# Shaping an antibody interface against a YcfA-like protein

An arginine on a loop of the target, a YcfA-like protein from Alphaproteobacteria, lies among a leucine, a tyrosine and an aspartate of the starting antibody Fv's light chain.

Target: MCALRTIRLIDRMRKNPQSDWKIDDVITVCREHGLQCQPPRGGGSHYKVAHDRIREIVTIPYKRPIKPVYIRKLVKLVDAVEGR

Starting design: VH: QVQLQQSDAELVKPGASVKISCKASGYTFSSHQMHWAKQKPEQGLEWIGYIFPLDGDTKYNEKFKGKATLTADKSSSTAYMQLNSLTSEDSAVYFCKRSVIGHWGQGTTLTVSS VL: DIQMTQSPASLSVSVGETVTITCRASENIGNALAWYQQKQGKSPQLLVYAAKKLDDGVPSRFSGSGSGTQYSLKINSLQSEDFGSYYCQHYKGLPLTFGGGTRLEIK

The predicted pose of the binder on its target:
């Protein structure tokens, strides 16, 4: 019996970045992929998401829904780390 | 200049517990996951789990649930792994490791001997 | 869980030779693969991530290749400082798992 493939949250984001994504989904991606994830400081509205090996830092506002442009940036960061 | 400095080697008796530390410097400790791995003398690396110091989130390899407990102290930039109910099968070198891939601590040798 | 099968388990080679080490994943890992070098008594050091990307400071004689379930690390023109153990690790998801390792010994 073949093992079923598990669909990761990032794969769902890649397929449909225009869905009703929220900041908790971004944080979950950070946990699943071991990304640096820094909450806003001093009343700010943006999370910083990064990886040591990728120079680009993704700054994501936490207001729901997260606009597709930020979801695509997050996907691009994960894809770069994974070599896609 | 990321540095992960682990605590000294331990020699302990079966049934005891041990707490291995991993002190971080050169980066923002709270915003990166700290992972732990076990390496036995006959080769073979096993992932134990991680802690995310920002919010205390932990994930464990099922093999190590009940064996290992991961904690972090943000004020001292130190991650800890406690190993319980030690047996000779727990004798190994234990590493802390920043994030999913990346920098490793120098390792802590644990010897469980009667 | 994704199993990583690494081969060979050991190799005895001379300086100047070309070495290839392979890892097979039990399922597609989408290039989420790292290679580590570990010298005797030391911790592992990252060589390659994303299957093919060299970490900073890694000599160009190292290269990673592969896709899907099959991956390789190649060392061209082996140097004396290259002996030690090599491990692959996937990071497609949790748990993270490692290949069984390859001990590279200089003749």

All structures and changes in binding here are computed, not measured. Binder residues carry H: (heavy chain) or L: (light chain), target residues have no prefix, and numbering is sequential along each chain. Each trial modifies the parent, the best design so far, and substitutions carry forward only where stated.

## Trial 1

H:H32 rests against Q36, and H:I101 against H51. What does H:H32Y + H:I101L do?

Prediction: Computed binding rises sharply, and this becomes the parent. Both contacts persist, while the tyrosine adds a hydrogen bond to Q36 and the leucine touches R53, also bonding to it through its own backbone. H:S99 gains a hydrogen bond to G34's backbone, and L:A32 loses its packing against E82. The added bonds probably help, but neither substitution can be credited alone.

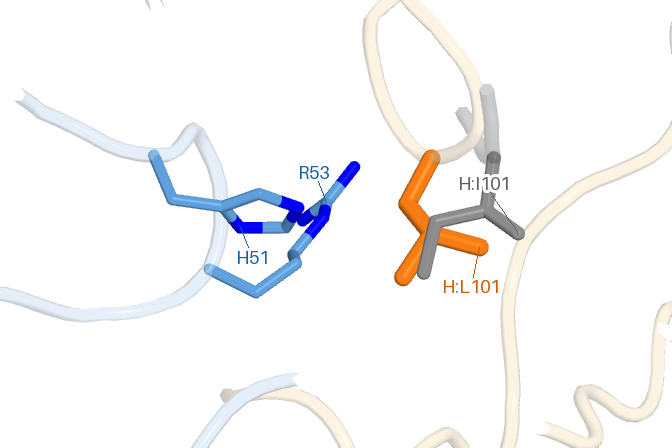
H:I101L beside H51 and R53, with the old side chain gray, the new one orange and target residues blue. Each close-up shows one of several predicted models, with close polar atoms joined by dashes; some don't hold up in repeat predictions, and the text doesn't count them.

## Trial 2

H:R98 forms a salt bridge with D52, while L:Y91 touches V81 and hydrogen-bonds to its backbone. How does H:R98I + L:Y91A fare?

Prediction: It is a far poorer predicted binder. No reliable complex emerges, but neither new side chain could make its predecessor's polar contact, a plausible cause.

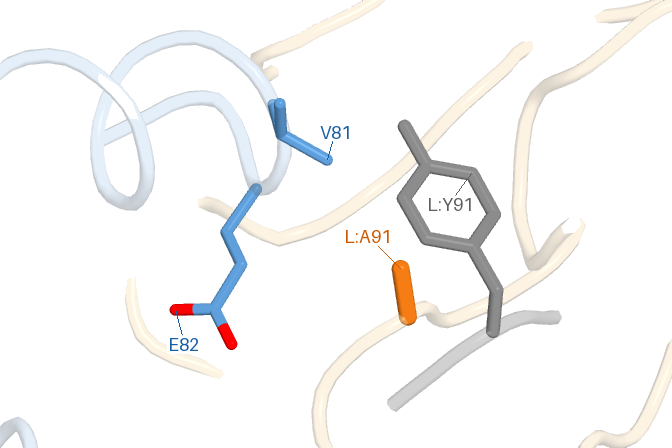
L:Y91A with target V81 and E82.

## Trial 3

H:L54, in CDR-H2, lies against P39. What follows from H:L54E?

Prediction: Computed binding goes down. Glutamate still touches P39, so the cost may come from placing a charge against a nonpolar ring.

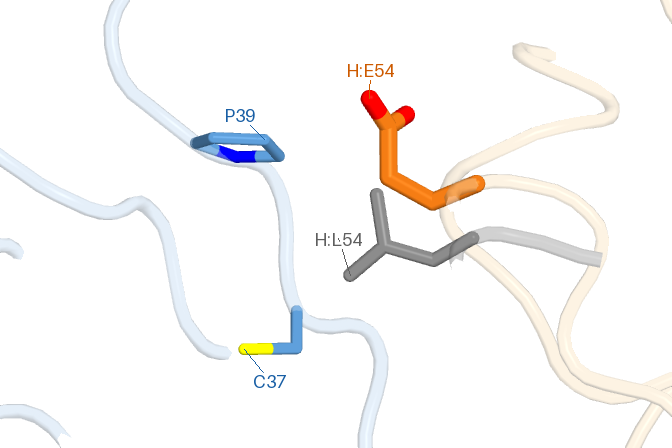
H:L54E with target C37 and P39.

## Trial 4

H:Y32, in CDR-H1, touches and hydrogen-bonds to Q36. How does H:Y32N compare?

Prediction: The variant is a poorer predicted binder. Asparagine touches Q36 without the hydrogen bond, and H:S31 also loses its bond to Q36. Tyrosine's reach may help hold that glutamine in position.

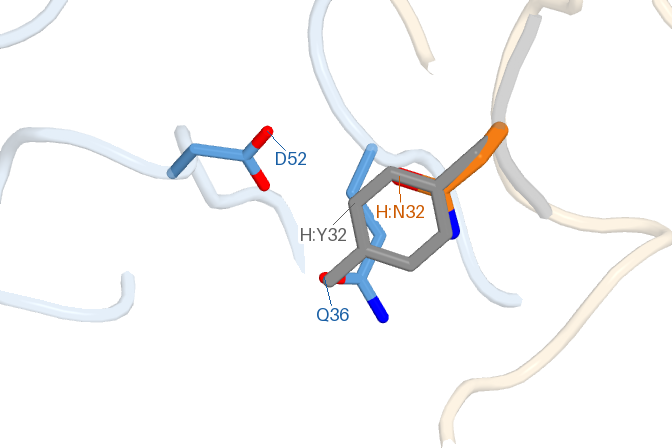
H:Y32N with target Q36 and D52.

## Trial 5

H:S31 hydrogen-bonds to Q36, pairs backbones with C37 and touches Q38. H:L101 contacts H51 and R53. What happens with H:S31L + H:L101W?

Prediction: Computed binding falls steeply. With no dependable model of the complex, crowding or loss of the serine hydroxyl can only be suspected.

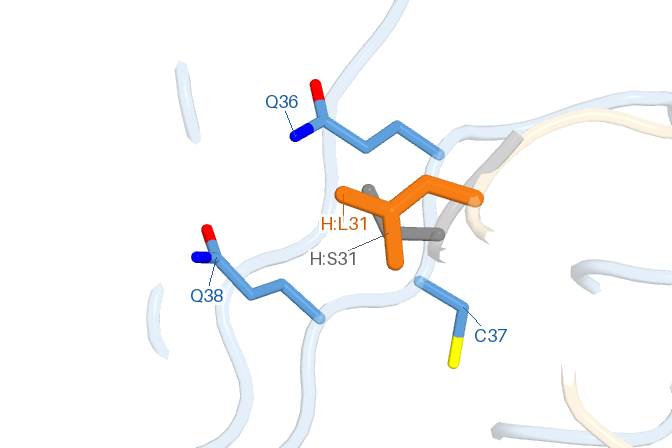
H:S31L with target Q36, C37 and Q38.

## Trial 6

H:S99, in CDR-H3, hydrogen-bonds to G34's backbone. What is the effect of H:S99F?

Prediction: Computed binding drops a long way. The ring touches G34, H51 and D52, and H:F52 now meets R31, but the hydrogen bond is gone. Extra contact apparently cannot replace a small polar group here.

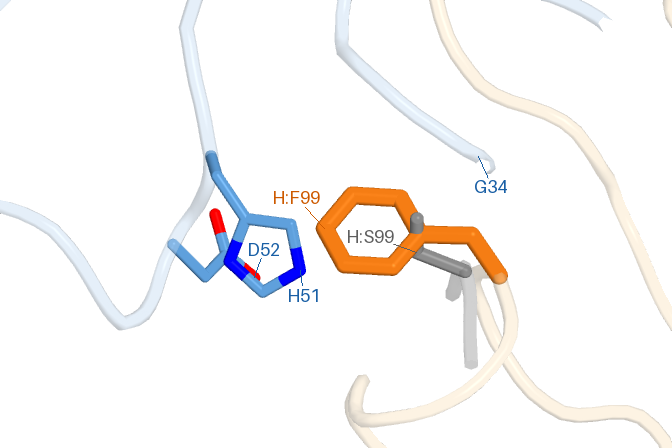
H:S99F with target G34, H51 and D52.

## Trial 7

H:S99 bonds to G34, while framework residue L:Y49 lies against R53 and I54 and hydrogen-bonds to R53's backbone. What comes of H:S99V + L:Y49Q?

Prediction: A much poorer predicted binder results. Its placement is uncertain, so the lost serine hydroxyl, the lost aromatic ring or both could be responsible.

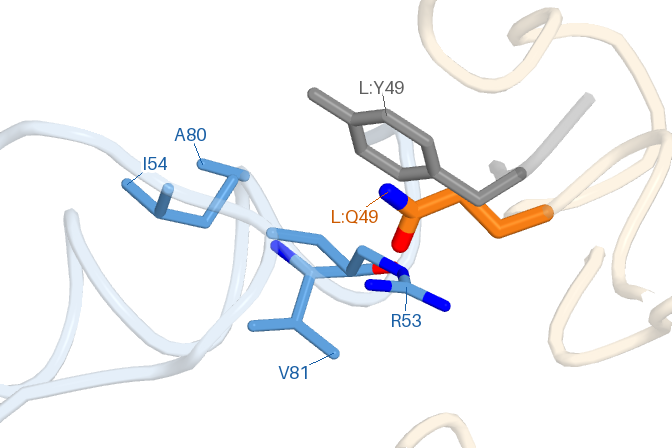
L:Y49Q with target R53, I54, A80 and V81.

## Trial 8

L:Y91, in CDR-L3, contacts V81 and bonds to its backbone. How does L:Y91H fare?

Prediction: Computed binding declines. Histidine keeps the contact but not the hydrogen bond, and H:F52 gains contact with R31. The shorter side chain probably cannot reach where the tyrosine hydroxyl does.

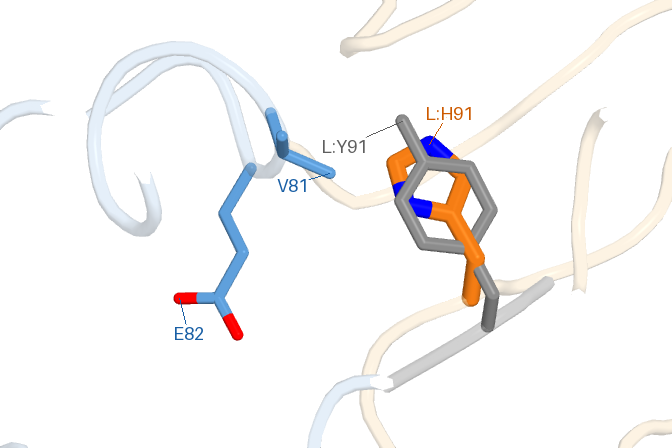
L:Y91H with target V81 and E82.

## Trial 9

H:L101 sits against H51 and R53, while L:A50 only grazes A80 through G83. What does H:L101Y + L:A50T do?

Prediction: Computed binding goes down sharply. Both residues grow, which may crowd the interface, but there is no trustworthy structure to confirm this.

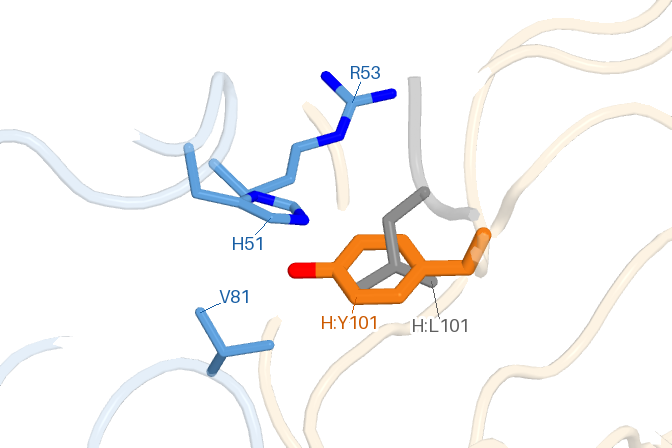
H:L101Y with target H51, R53 and V81.

## Trial 10

H:V100, in CDR-H3, makes no consistent target contact. What follows from H:V100N?

Prediction: This is a better predicted binder and becomes the parent. Asparagine hydrogen-bonds to H51 and the backbone of H33. Elsewhere, H:F52 meets R31, and L:A32 and L:Y91 settle against E82. The amide seems to satisfy polar partners that valine cannot.

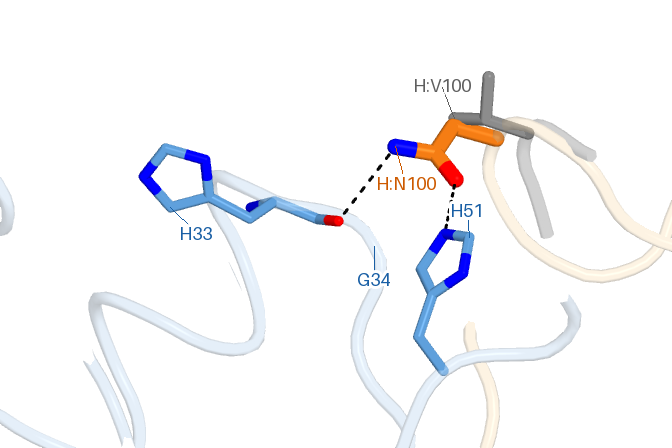
H:V100N with target H33, G34 and H51.

## Trial 11

L:N31, in CDR-L1, touches G83 and hydrogen-bonds to its backbone. How does L:N31S compare?

Prediction: Computed binding is about level, and the parent stays. Serine touches G83 without the bond. Near the target's chain end, that bond may be worth little more than one to water.

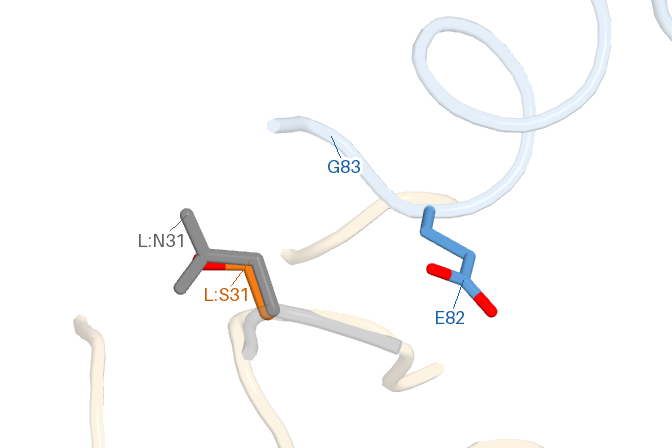
L:N31S with target E82 and G83.

## Trial 12

H:L101 contacts H51 and R53, and its backbone hydrogen-bonds to R53. What happens with H:L101P?

Prediction: The design is a far poorer predicted binder. The complex cannot be modelled reliably. Proline lacks an amide hydrogen and restricts the backbone, so it may distort CDR-H3.

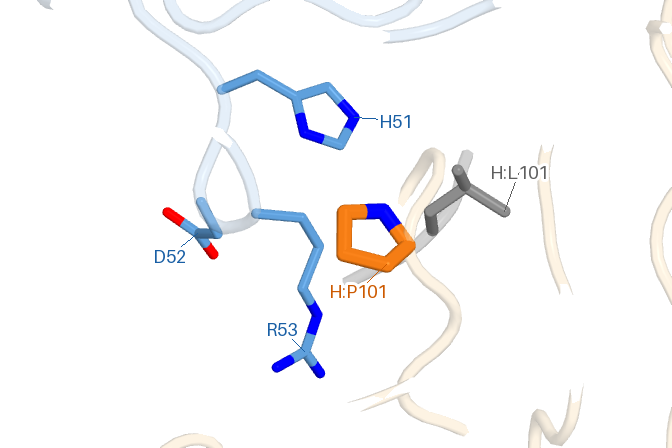
H:L101P with target H51, D52 and R53.

## Trial 13

H:S31 engages the strand from Q36 to Q38, while L:Y91 bonds to V81 and touches both V81 and E82. What comes of H:S31Q + L:Y91R?

Prediction: Computed binding falls heavily. Glutamine keeps the bonds to Q36 and C37, but arginine finds no stable contact. Also lost are the H:F52 contact with C37, the H:N100 bond to H33 and the H:L101 packing against R53. Trial 8 makes the missing tyrosine a suspect, though neither substitution is tested alone.

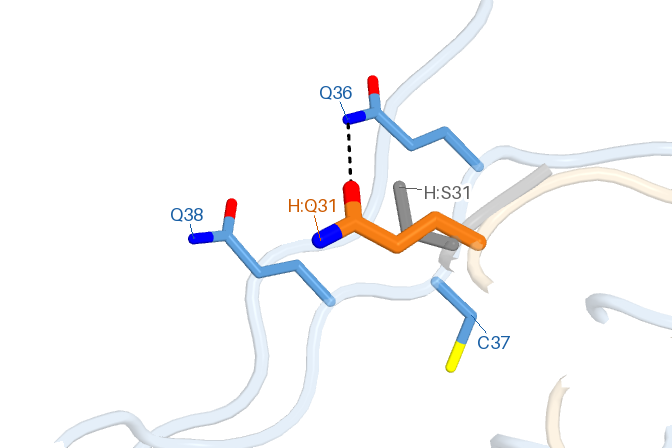
H:S31Q with target Q36, C37 and Q38.

## Trial 14

L:K92, in CDR-L3, touches R8 and bonds to it through its own backbone, bringing like charges close. What is the effect of L:K92P?

Prediction: Computed binding hardly moves, so the parent is kept. Proline touches H33 and E82 instead, and L:A32 gains a backbone hydrogen bond with E82. These gains and the relieved repulsion may offset the lost R8 contacts.

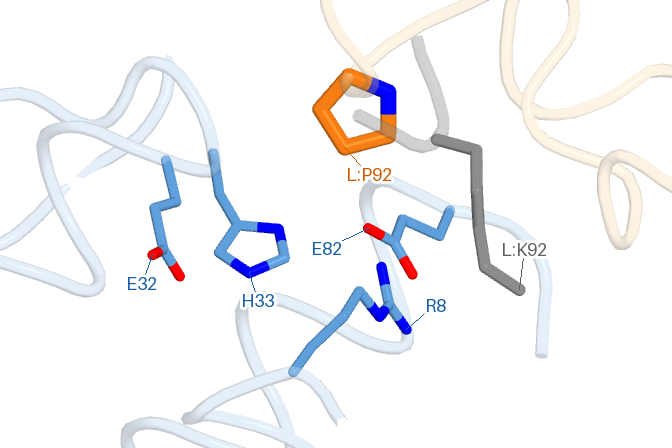
L:K92P with target R8, E32, H33 and E82.

## Trial 15

H:S31 bonds to Q36 and C37 and touches Q38, while H:F52 lies against R31 and C37. How does H:S31R + H:F52W fare?

Prediction: It is a much poorer predicted binder. Arginine keeps the C37 backbone bond but trades Q36 for a bond to Q38 and approaches the positive R41. Tryptophan keeps the old contacts and adds I27. Repulsion, the lost Q36 bond or the larger ring could each contribute.

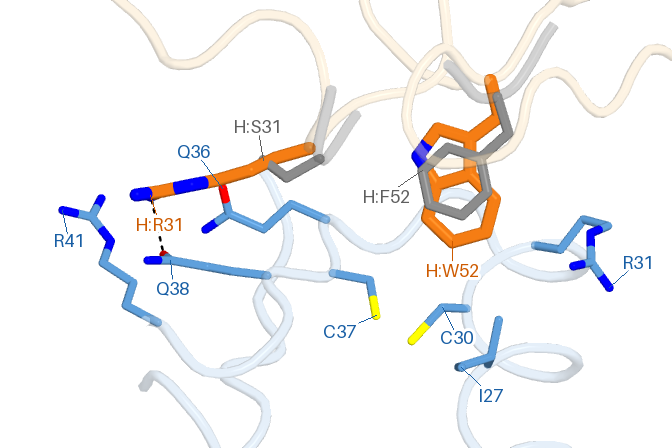
H:S31R + H:F52W with target I27, C30, R31, Q36, C37, Q38 and R41.

## What this target wants

The best design carries H:H32Y + H:V100N + H:I101L and is a far better predicted binder than the start.

Final design: VH: QVQLQQSDAELVKPGASVKISCKASGYTFSSYQMHWAKQKPEQGLEWIGYIFPLDGDTKYNEKFKGKATLTADKSSSTAYMQLNSLTSEDSAVYFCKRSNLGHWGQGTTLTVSS VL: DIQMTQSPASLSVSVGETVTITCRASENIGNALAWYQQKQGKSPQLLVYAAKKLDDGVPSRFSGSGSGTQYSLKINSLQSEDFGSYYCQHYKGLPLTFGGGTRLEIK

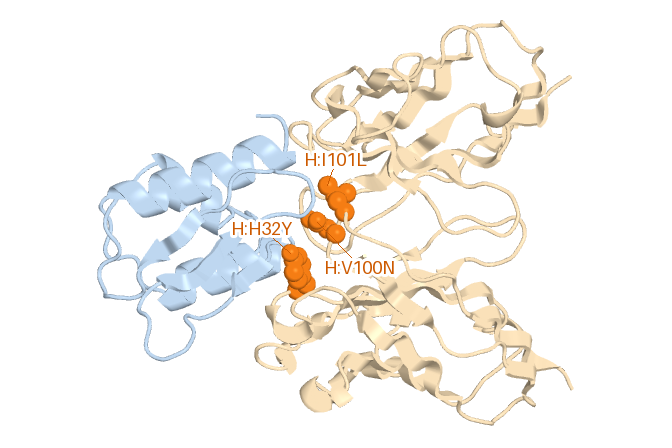
The final complex, with the target pale blue, the binder pale orange and side chains that differ from the start as orange spheres.

The predictions favor hydrogen bonds that fit, often to the target's backbone. In CDR-H3, that means a small hydroxyl at H:99 for G34 and an amide at H:100 for H33 and H51, followed by leucine at H:101 against H51 and R53. They also favor tyrosines at H:32 for Q36 and L:91 for V81, and a nonpolar side chain at H:54 beside P39.

In the model, H:D55 and H:D57 pair with R31, H:R98 with D52, and L:D55 with R53, while H:S31 meets the strand and L:Y49 flanks R53. None of these is tested alone. L:31 tolerates serine, and L:92 proline.

The predictions argue against bulk at H:99, proline at H:101, negative charge at H:54 and shorter replacements for H:Y32 or L:Y91. Larger residues at H:31 and aromatics at H:101 also look unfavorable, though only in paired substitutions.